User: A phenylalanine on a helix marks this site on ribosomal protein YlxQ, from unclassified Candidatus Cloacimonadota. How does a nanobody fit around it?

The target, possibly one domain of the protein, is: MGSEEKYSHIINLMQFARKAGKMVSGTDACLRDLRNNNLKLIIIAEDTSLKTVKRITDARNILESAVPIIRWGTQKELSSALGLPISGIFGIKDGQFAAKVLEYYSN

The starting nanobody is: QVQLAESGGGLVQPGGSLRLSCSASGGTSGINGMGWYRQAPGKQRELVASILLVEPTLTNYADSVKGRFTISRDNVEKRVYLEMNNLKPEDTAVYYCNAWSYKKDYWGQGTQVTVSS

Predicted starting complex, target first:
């Protein structure tokens, strides 16, 4: 599977997760849902600031959460694809969607 | 512009079945998915079922309809169906077809489903 096809599949999954009400965006929203055990995957854009990344990773470590984190895409690409304000942090709330994203990310 | 046409609504007794159809026409080449929402009087519009029409194909259902409703697609045309079985009075609502592209949503005018004795 080519890298452009992989990119397209992950974008389509993220758009579908948003439409299905299975996604949150933004650092504060993702931290809230992480604390409430509502997340199955965290996607951090590759151009997200180290300070923001550290907020997420520190919170996961303190909570001893097993929620996977991937570094993928850019803030502009992801936010534009989702029709959302610029953000570098996205959370997937559903295991089926998360598993599919991880499948394409790893391949 | 994309236009959506719903059909198949009506009056049915509890436990009955209905099949809704929605066809998309116009500039449909950018449509990535389609789905069904519903709105009962005095309530917010809620997602019922949706289907991703591009790879990777995937369906999603509201918890309240899992096991009773099935969304499906026509492989040739931009058309989706909602088969509704074991209908309950709580399913009474106007059902709206939705289609979405990269940045835009399209909505049908709605079709009434009434589940009553």
């Amino acid at each position: 599977m080519g890298s452009e096809e992989k990119y397209s599949h992950i974008i389509n999954l993220m758009q579908f997760a948003r439409k299905a009400g299975k996604m949150v965006s933004g650092t504060d929203a993702c931290l809230r849902d992480l604390r409430n055990n509502n997340l199955k995957l965290i996607i951090i854009a590759e151009d997200t600031s180290l300070k923001t990344v550290k907020r997420i990773t520190d919170a996961r470590n303190i909570l001893e959460s097993a929620v996977p984190i991937i570094r993928w895409g850019t803030q502009k690409e992801l936010s534009s694809a989702l029709g959302l304000p610029i953000s570098g942090i996205f959370g997937i709330k559903d295991g089926q969607f998360a598993a599919k994203v991880l499948e394409y990310y790893s391949n | 512009q994309v236009q959506l046409a719903e059909s198949g609504g009506g009056l049915v007794q509890p436990g009955g079945s209905l099949r809704l159809s929605c066809s998309a026409s116009g500039g449909t080449s950018g449509i990535n998915g389609m789905g069904w929402y519903r709105q009962a009087p005095g309530k917010q519009r809620e997602l019922v079922a949706s289907i991703l029409l591009v790879e990777p194909t995937l369906t999603n259902y509201a918890d309240s309809v899992k096991g009773r409703f099935t969304i499906s697609r026509d492989n040739v045309e931009k058309r989706v169906y909602l088969e509704m079985n074991n209908l309950k009075p709580e399913d009474t609502a106007v059902y709206y077809c939705n289609a979405w592209s990269y940045k835009k949503d399209y909505w049908g005018q709605g079709t009434q489903v009434t589940v009553s004795s």

Expert: That residue is the target's F16, in a mostly helical site. The nanobody's CDR2 loop lies against it and against target H9, N12, L13, Q96, F97 and Y104. CDR3 reaches F16 and K19, with nanobody D105 forming a salt bridge to the lysine. Both chains are numbered sequentially, without an antibody numbering scheme. All structures here are models, and every effect on binding is an estimate with no experimental test behind it.

User: What does N98W do in CDR3?

Expert: It is predicted to strengthen binding and becomes the working design. Asparagine hydrogen-bonds to target K19, whereas tryptophan packs against it. Lysine's long hydrocarbon stem plausibly suits a broad ring, enough to outweigh the loss of nanobody N60's contacts with target F16 and A20 and nanobody K103's hydrogen bond to target S80.

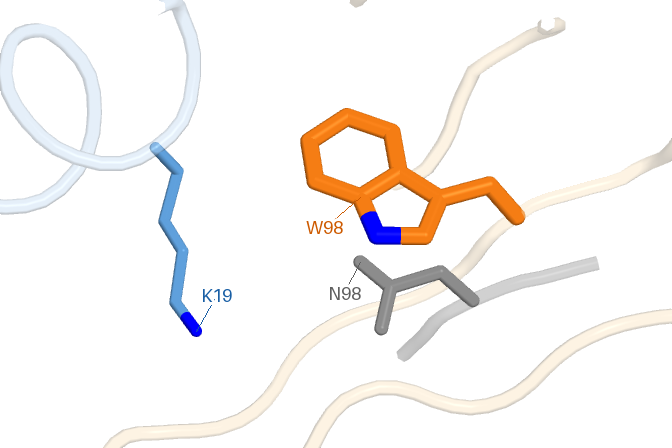
N98W beside target K19, with the old side chain gray, the new one orange and target residues blue. The close-ups each come from a single predicted structure, whose polar contacts are dashed; only those that persist from model to model count as bonds in the text.

User: And L52S/L58P in CDR2?

Expert: The pair comes out behind in the prediction and is dropped. Serine keeps target F16 but loses N12, while proline keeps F16 and F97 and trades Q96 for L13. Nanobody N60 regains its contacts, but T59 loses a backbone hydrogen bond to target Q96. Either mutation could be responsible.

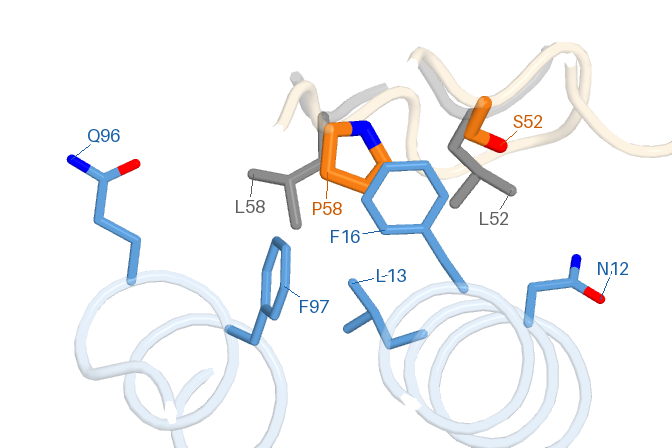
L52S/L58P with target N12, L13, F16, Q96 and F97.

User: What about S101E in CDR3?

Expert: It is predicted to be tolerated, with no clear gain, so serine stays. The serine only grazes target K19, and glutamate makes no lasting contact. A nearby lysine does not guarantee a salt bridge.

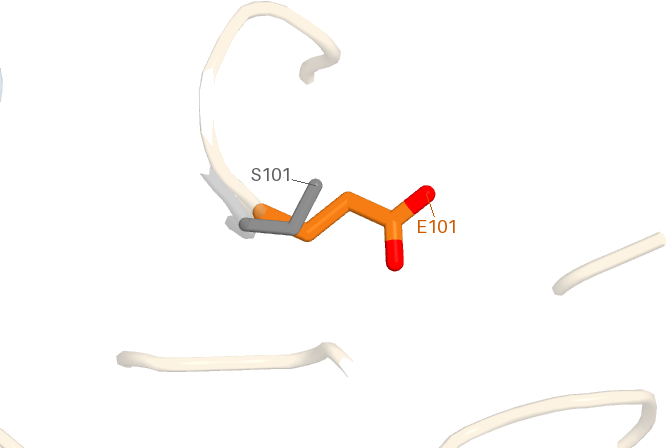
S101E, with no target residue close enough to draw.

User: How does E55V/L58I fare in CDR2?

Expert: Computed binding goes down sharply, and neither is kept. Valine preserves the packing on target H9 and the backbone hydrogen bond to N12. Isoleucine retains F16, Q96 and F97 and adds L13. These contacts don't explain the drop. Both new side chains branch close to the backbone, which might strain the loop.

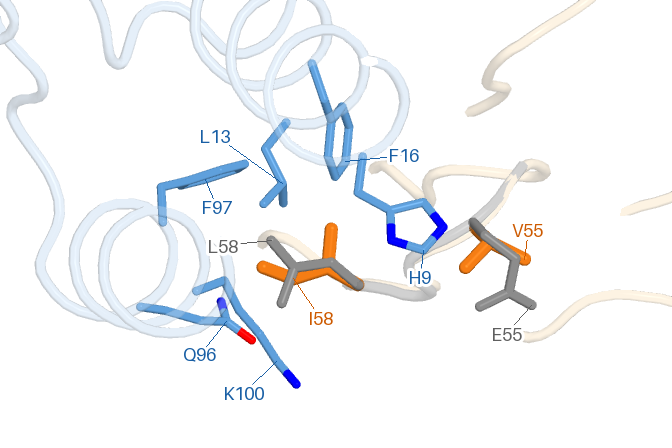
E55V/L58I with target H9, L13, F16, Q96 and F97.

User: What happens with P56L in the same loop?

Expert: It is predicted to be very damaging, so proline stays. Proline nestles against target H9, L13 and Y104, while the leucine variant cannot be placed reliably on the target. The ring probably both fits this spot and holds the loop's shape.

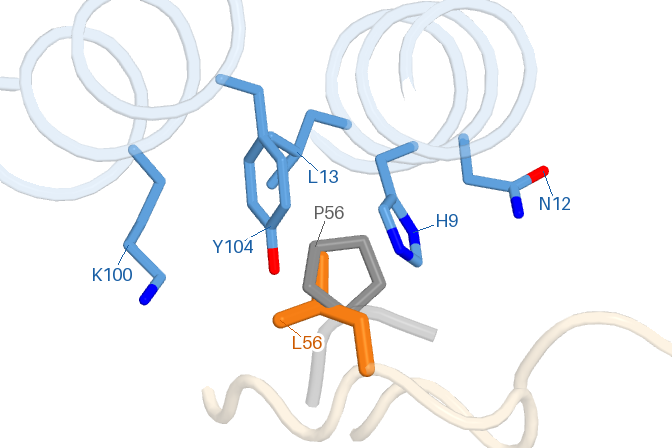
P56L with target H9, N12, L13, K100 and Y104.

User: And W100Y in CDR3?

Expert: This step is predicted to be advantageous, and Y100 joins W98 in the working design. Tryptophan touches target Q15, F16 and K19. Tyrosine gives up Q15 but keeps the others, and nanobody N60 returns to F16. The smaller aromatic ring may let the surfaces settle together better.

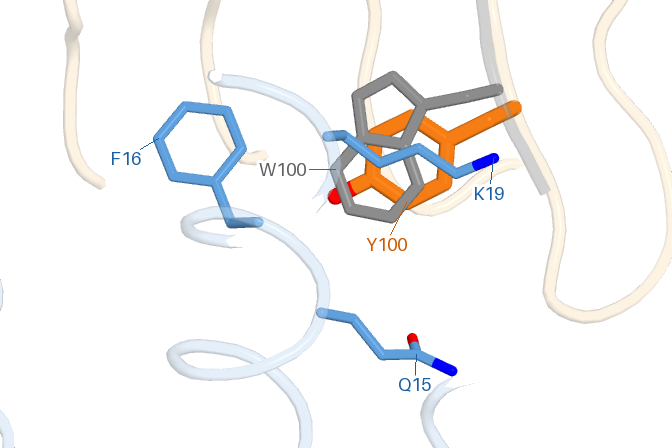
W100Y with target Q15, F16 and K19.

User: What does E55P/Y102K do across the two loops?

Expert: Computed binding goes up, and both mutations are carried forward. In CDR2, proline keeps glutamate's packing on target H9 and backbone hydrogen bond to N12, and nanobody L58 now also reaches target K100. In CDR3, tyrosine skims target Q15 and A81, and lysine only Q15. A second proline may stiffen CDR2 usefully, but this step cannot apportion the credit.

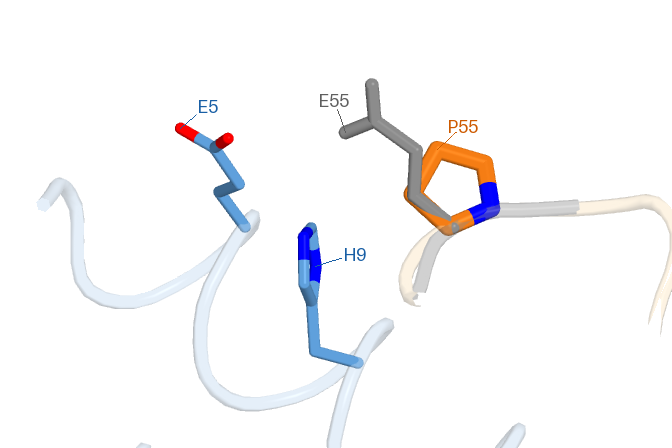
E55P with target E5 and H9.

User: What about V54N in CDR2?

Expert: The variant is predicted to bind far more weakly and is set aside. Valine packs on target N12. Asparagine instead hydrogen-bonds to H9 and, through the backbone, to N12, while nanobody N32 gains contacts with N12 and L52 with L13. However, nanobody P55 loses its bond to N12, and P56 leaves H9 and L13. The new bonds seem to come at the cost of the loop's fit.

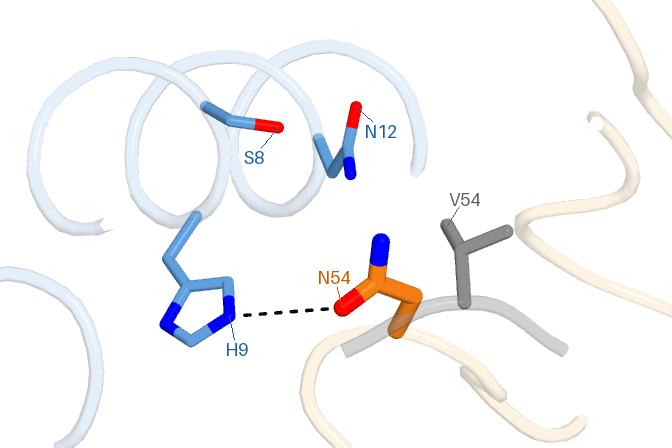
V54N with target S8, H9 and N12.

User: And V54W?

Expert: It falls far behind in the prediction, so valine remains. Valine's contact with target N12 gives way to a model with no dependable binding arrangement. Tryptophan is probably too bulky here.

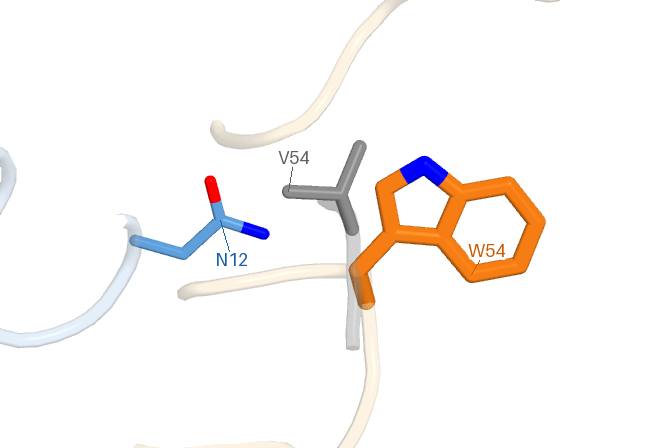
V54W beside target N12.

User: How does T57S in CDR2 compare?

Expert: Computed binding is essentially unchanged, and the working design keeps threonine. Neither side chain has a persistent contact with the target, which likely explains why removing a methyl group matters so little.

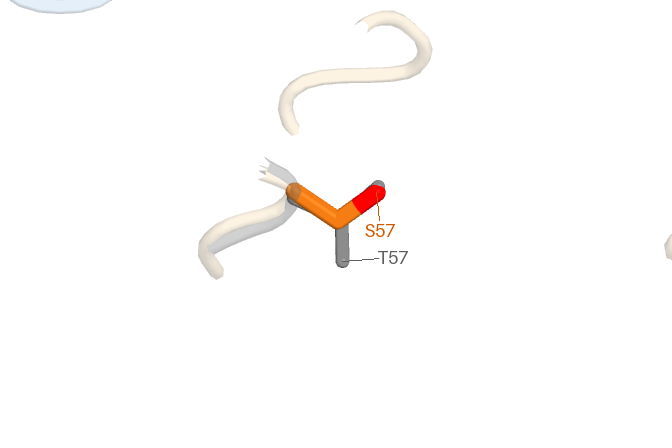
T57S, with no target residue near enough to show.

User: What about L52D in that loop?

Expert: It is predicted to weaken binding severely and is discarded. Leucine lies against target N12 and F16, but with aspartate the nanobody's position becomes uncertain. Burying a charge against a phenylalanine would mean shedding water with little in return.

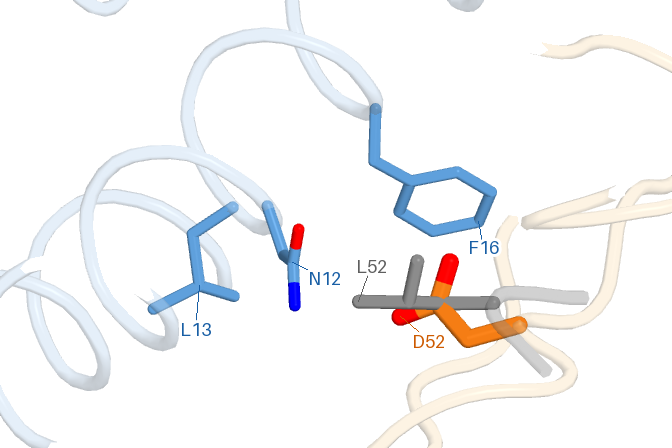
L52D, laid onto the earlier design's pose, with target N12, L13 and F16.

User: And V54S?

Expert: Computed binding drops steeply, and valine is retained. Serine hardly reaches target N12, where valine packs, and nanobody L58 loses target K100. Taken with asparagine and tryptophan, this suggests that the position needs a compact nonpolar side chain.

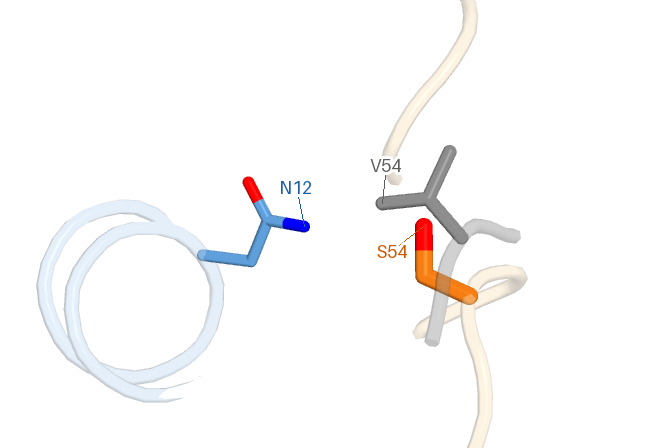
V54S beside target N12.

User: What does L58P do by itself?

Expert: It is predicted to be highly damaging and is not kept. Leucine spans target F16, Q96, F97 and K100, whereas the proline variant yields no trustworthy complex. Proline has less reach and constrains the backbone, and either could matter. The earlier L52S/L58P variant does dock, but in a different sequence background.

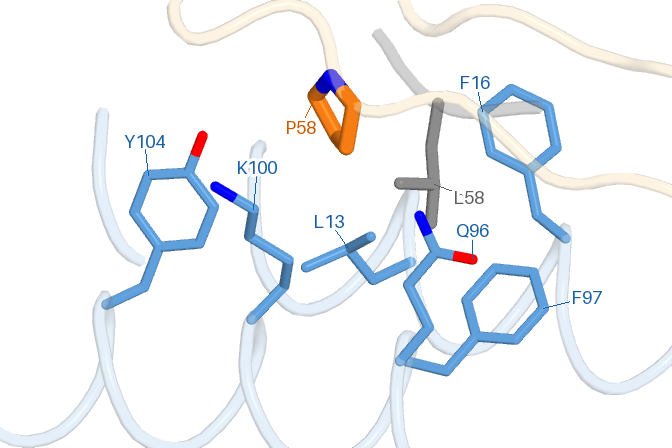
L58P with target L13, F16, Q96, F97, K100 and Y104.

User: How about Y100E in CDR3?

Expert: It comes out far behind in the prediction, so tyrosine stays. The ring packs on target F16 and K19. Glutamate loses F16 and only brushes K19, and nanobody L58 slips off target K100. Opposite charge appears to be a poor substitute for aromatic packing here.

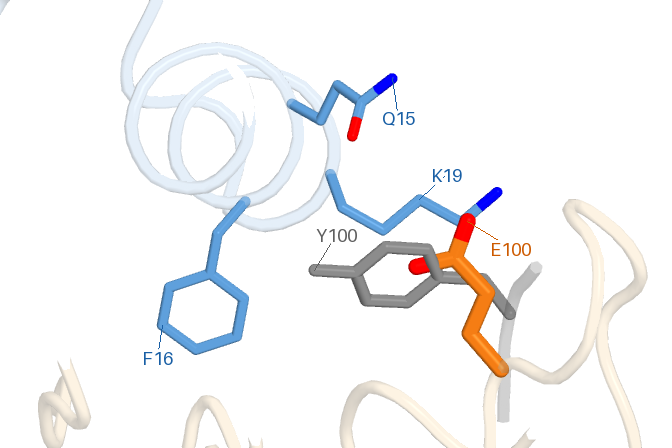
Y100E with target Q15, F16 and K19.

User: And L52F/P56T in CDR2?

Expert: This pair is predicted to bind much more weakly and is left behind. Leucine's contacts with target N12 and F16, and proline's with H9, L13 and Y104, give way to an unreliable placement. Phenylalanine might crowd the interface or threonine might loosen the loop, and the effects cannot be separated.

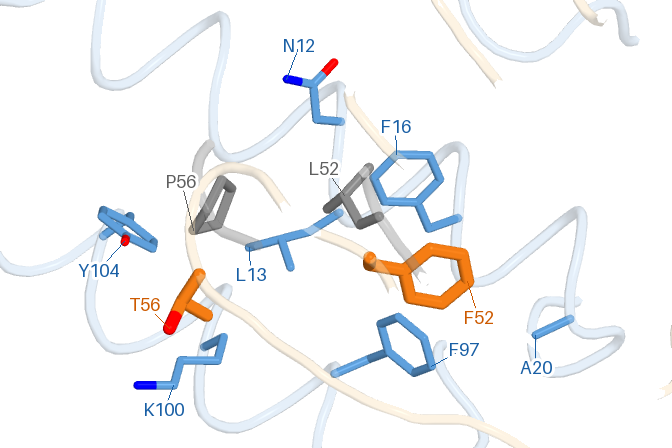
L52F/P56T with target N12, L13, F16, F97 and Y104.

User: What happens with P55F?

Expert: Computed binding falls heavily, so proline is kept. It packs on target H9 with a backbone hydrogen bond to N12, while the phenylalanine variant has no convincing docked position. Since glutamate also fits here, the large ring may be the trouble, beyond any loss of rigidity.

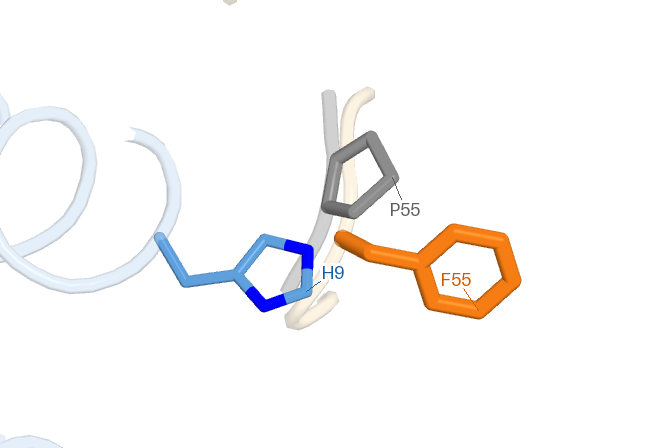
P55F beside target H9.

User: What about L58I/Y100F?

Expert: The pair is predicted to weaken binding, and the working design stands. Isoleucine keeps target F16, Q96 and F97 but swaps K100 for L13. Phenylalanine packs on F16 and K19 as tyrosine does, and nanobody N32 gains a hydrogen bond to target Q15. The cost could lie in the branching or the missing hydroxyl. Both variants containing L58I fare worse in the prediction, though it never appears alone.

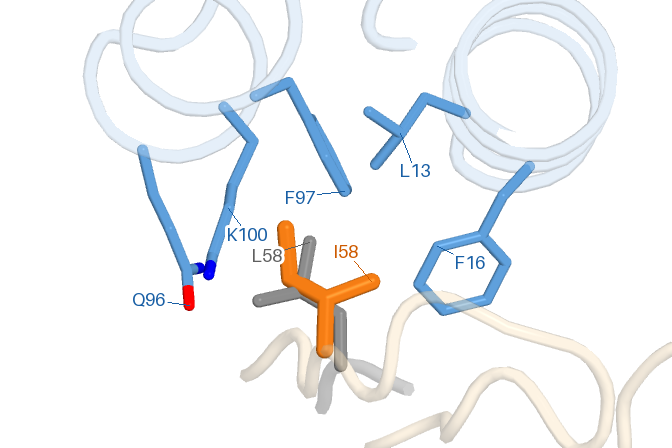
L58I with target L13, F16, Q96, F97 and K100.

User: And Y100D?

Expert: It is predicted to be strongly damaging and is not adopted. Without tyrosine's ring against target F16 and K19, the model finds no reliable way to seat the nanobody. Like glutamate, aspartate probably cannot cover this largely nonpolar patch.

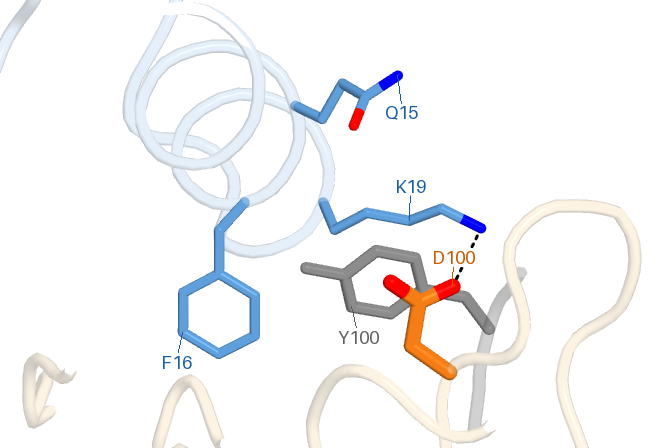
Y100D with target Q15, F16 and K19.

User: Which design is best overall?

Expert: The one carrying E55P/N98W/W100Y/Y102K. It is predicted to bind far more tightly than the starting nanobody, and its interface is modeled with confidence.

Its sequence is: QVQLAESGGGLVQPGGSLRLSCSASGGTSGINGMGWYRQAPGKQRELVASILLVPPTLTNYADSVKGRFTISRDNVEKRVYLEMNNLKPEDTAVYYCWAYSKKKDYWGQGTQVTVSS

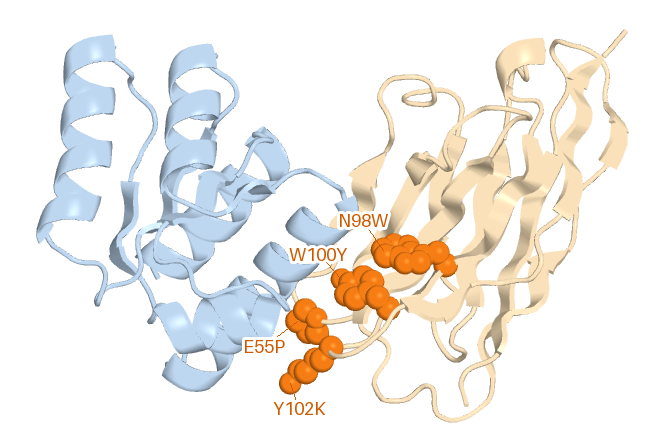
The whole final complex, with the target pale blue, the nanobody pale orange and side chains that differ from the start as orange spheres.

User: What does this target want from a binder?

Expert: The predictions favor close, mostly nonpolar packing around target F16 and along K19. In CDR2, that means leucines at 52 and 58 against F16, a compact valine at 54 against N12, and proline at 56 against H9, L13 and Y104. Proline also suits 55, although its gain comes paired with Y102K. Backbone hydrogen bonds run from nanobody P55 to target N12 and from T59 to Q96.

In CDR3, they favor aromatic rings, with tryptophan at 98 on K19 and tyrosine at 100 on both F16 and K19. The D105 salt bridge and the packing by nanobody L47, S50 and N60 complete the modeled interface, though no step mutates them. Positions 57 and 101 accept the substitutions tried.

The predictions argue against acidic side chains at 52 or 100, polar ones at 54, large rings at 54 or 55, replacing P56, and proline at 58. They also suggest caution over isoleucine at 58, and over adding hydrogen bonds that displace existing packing.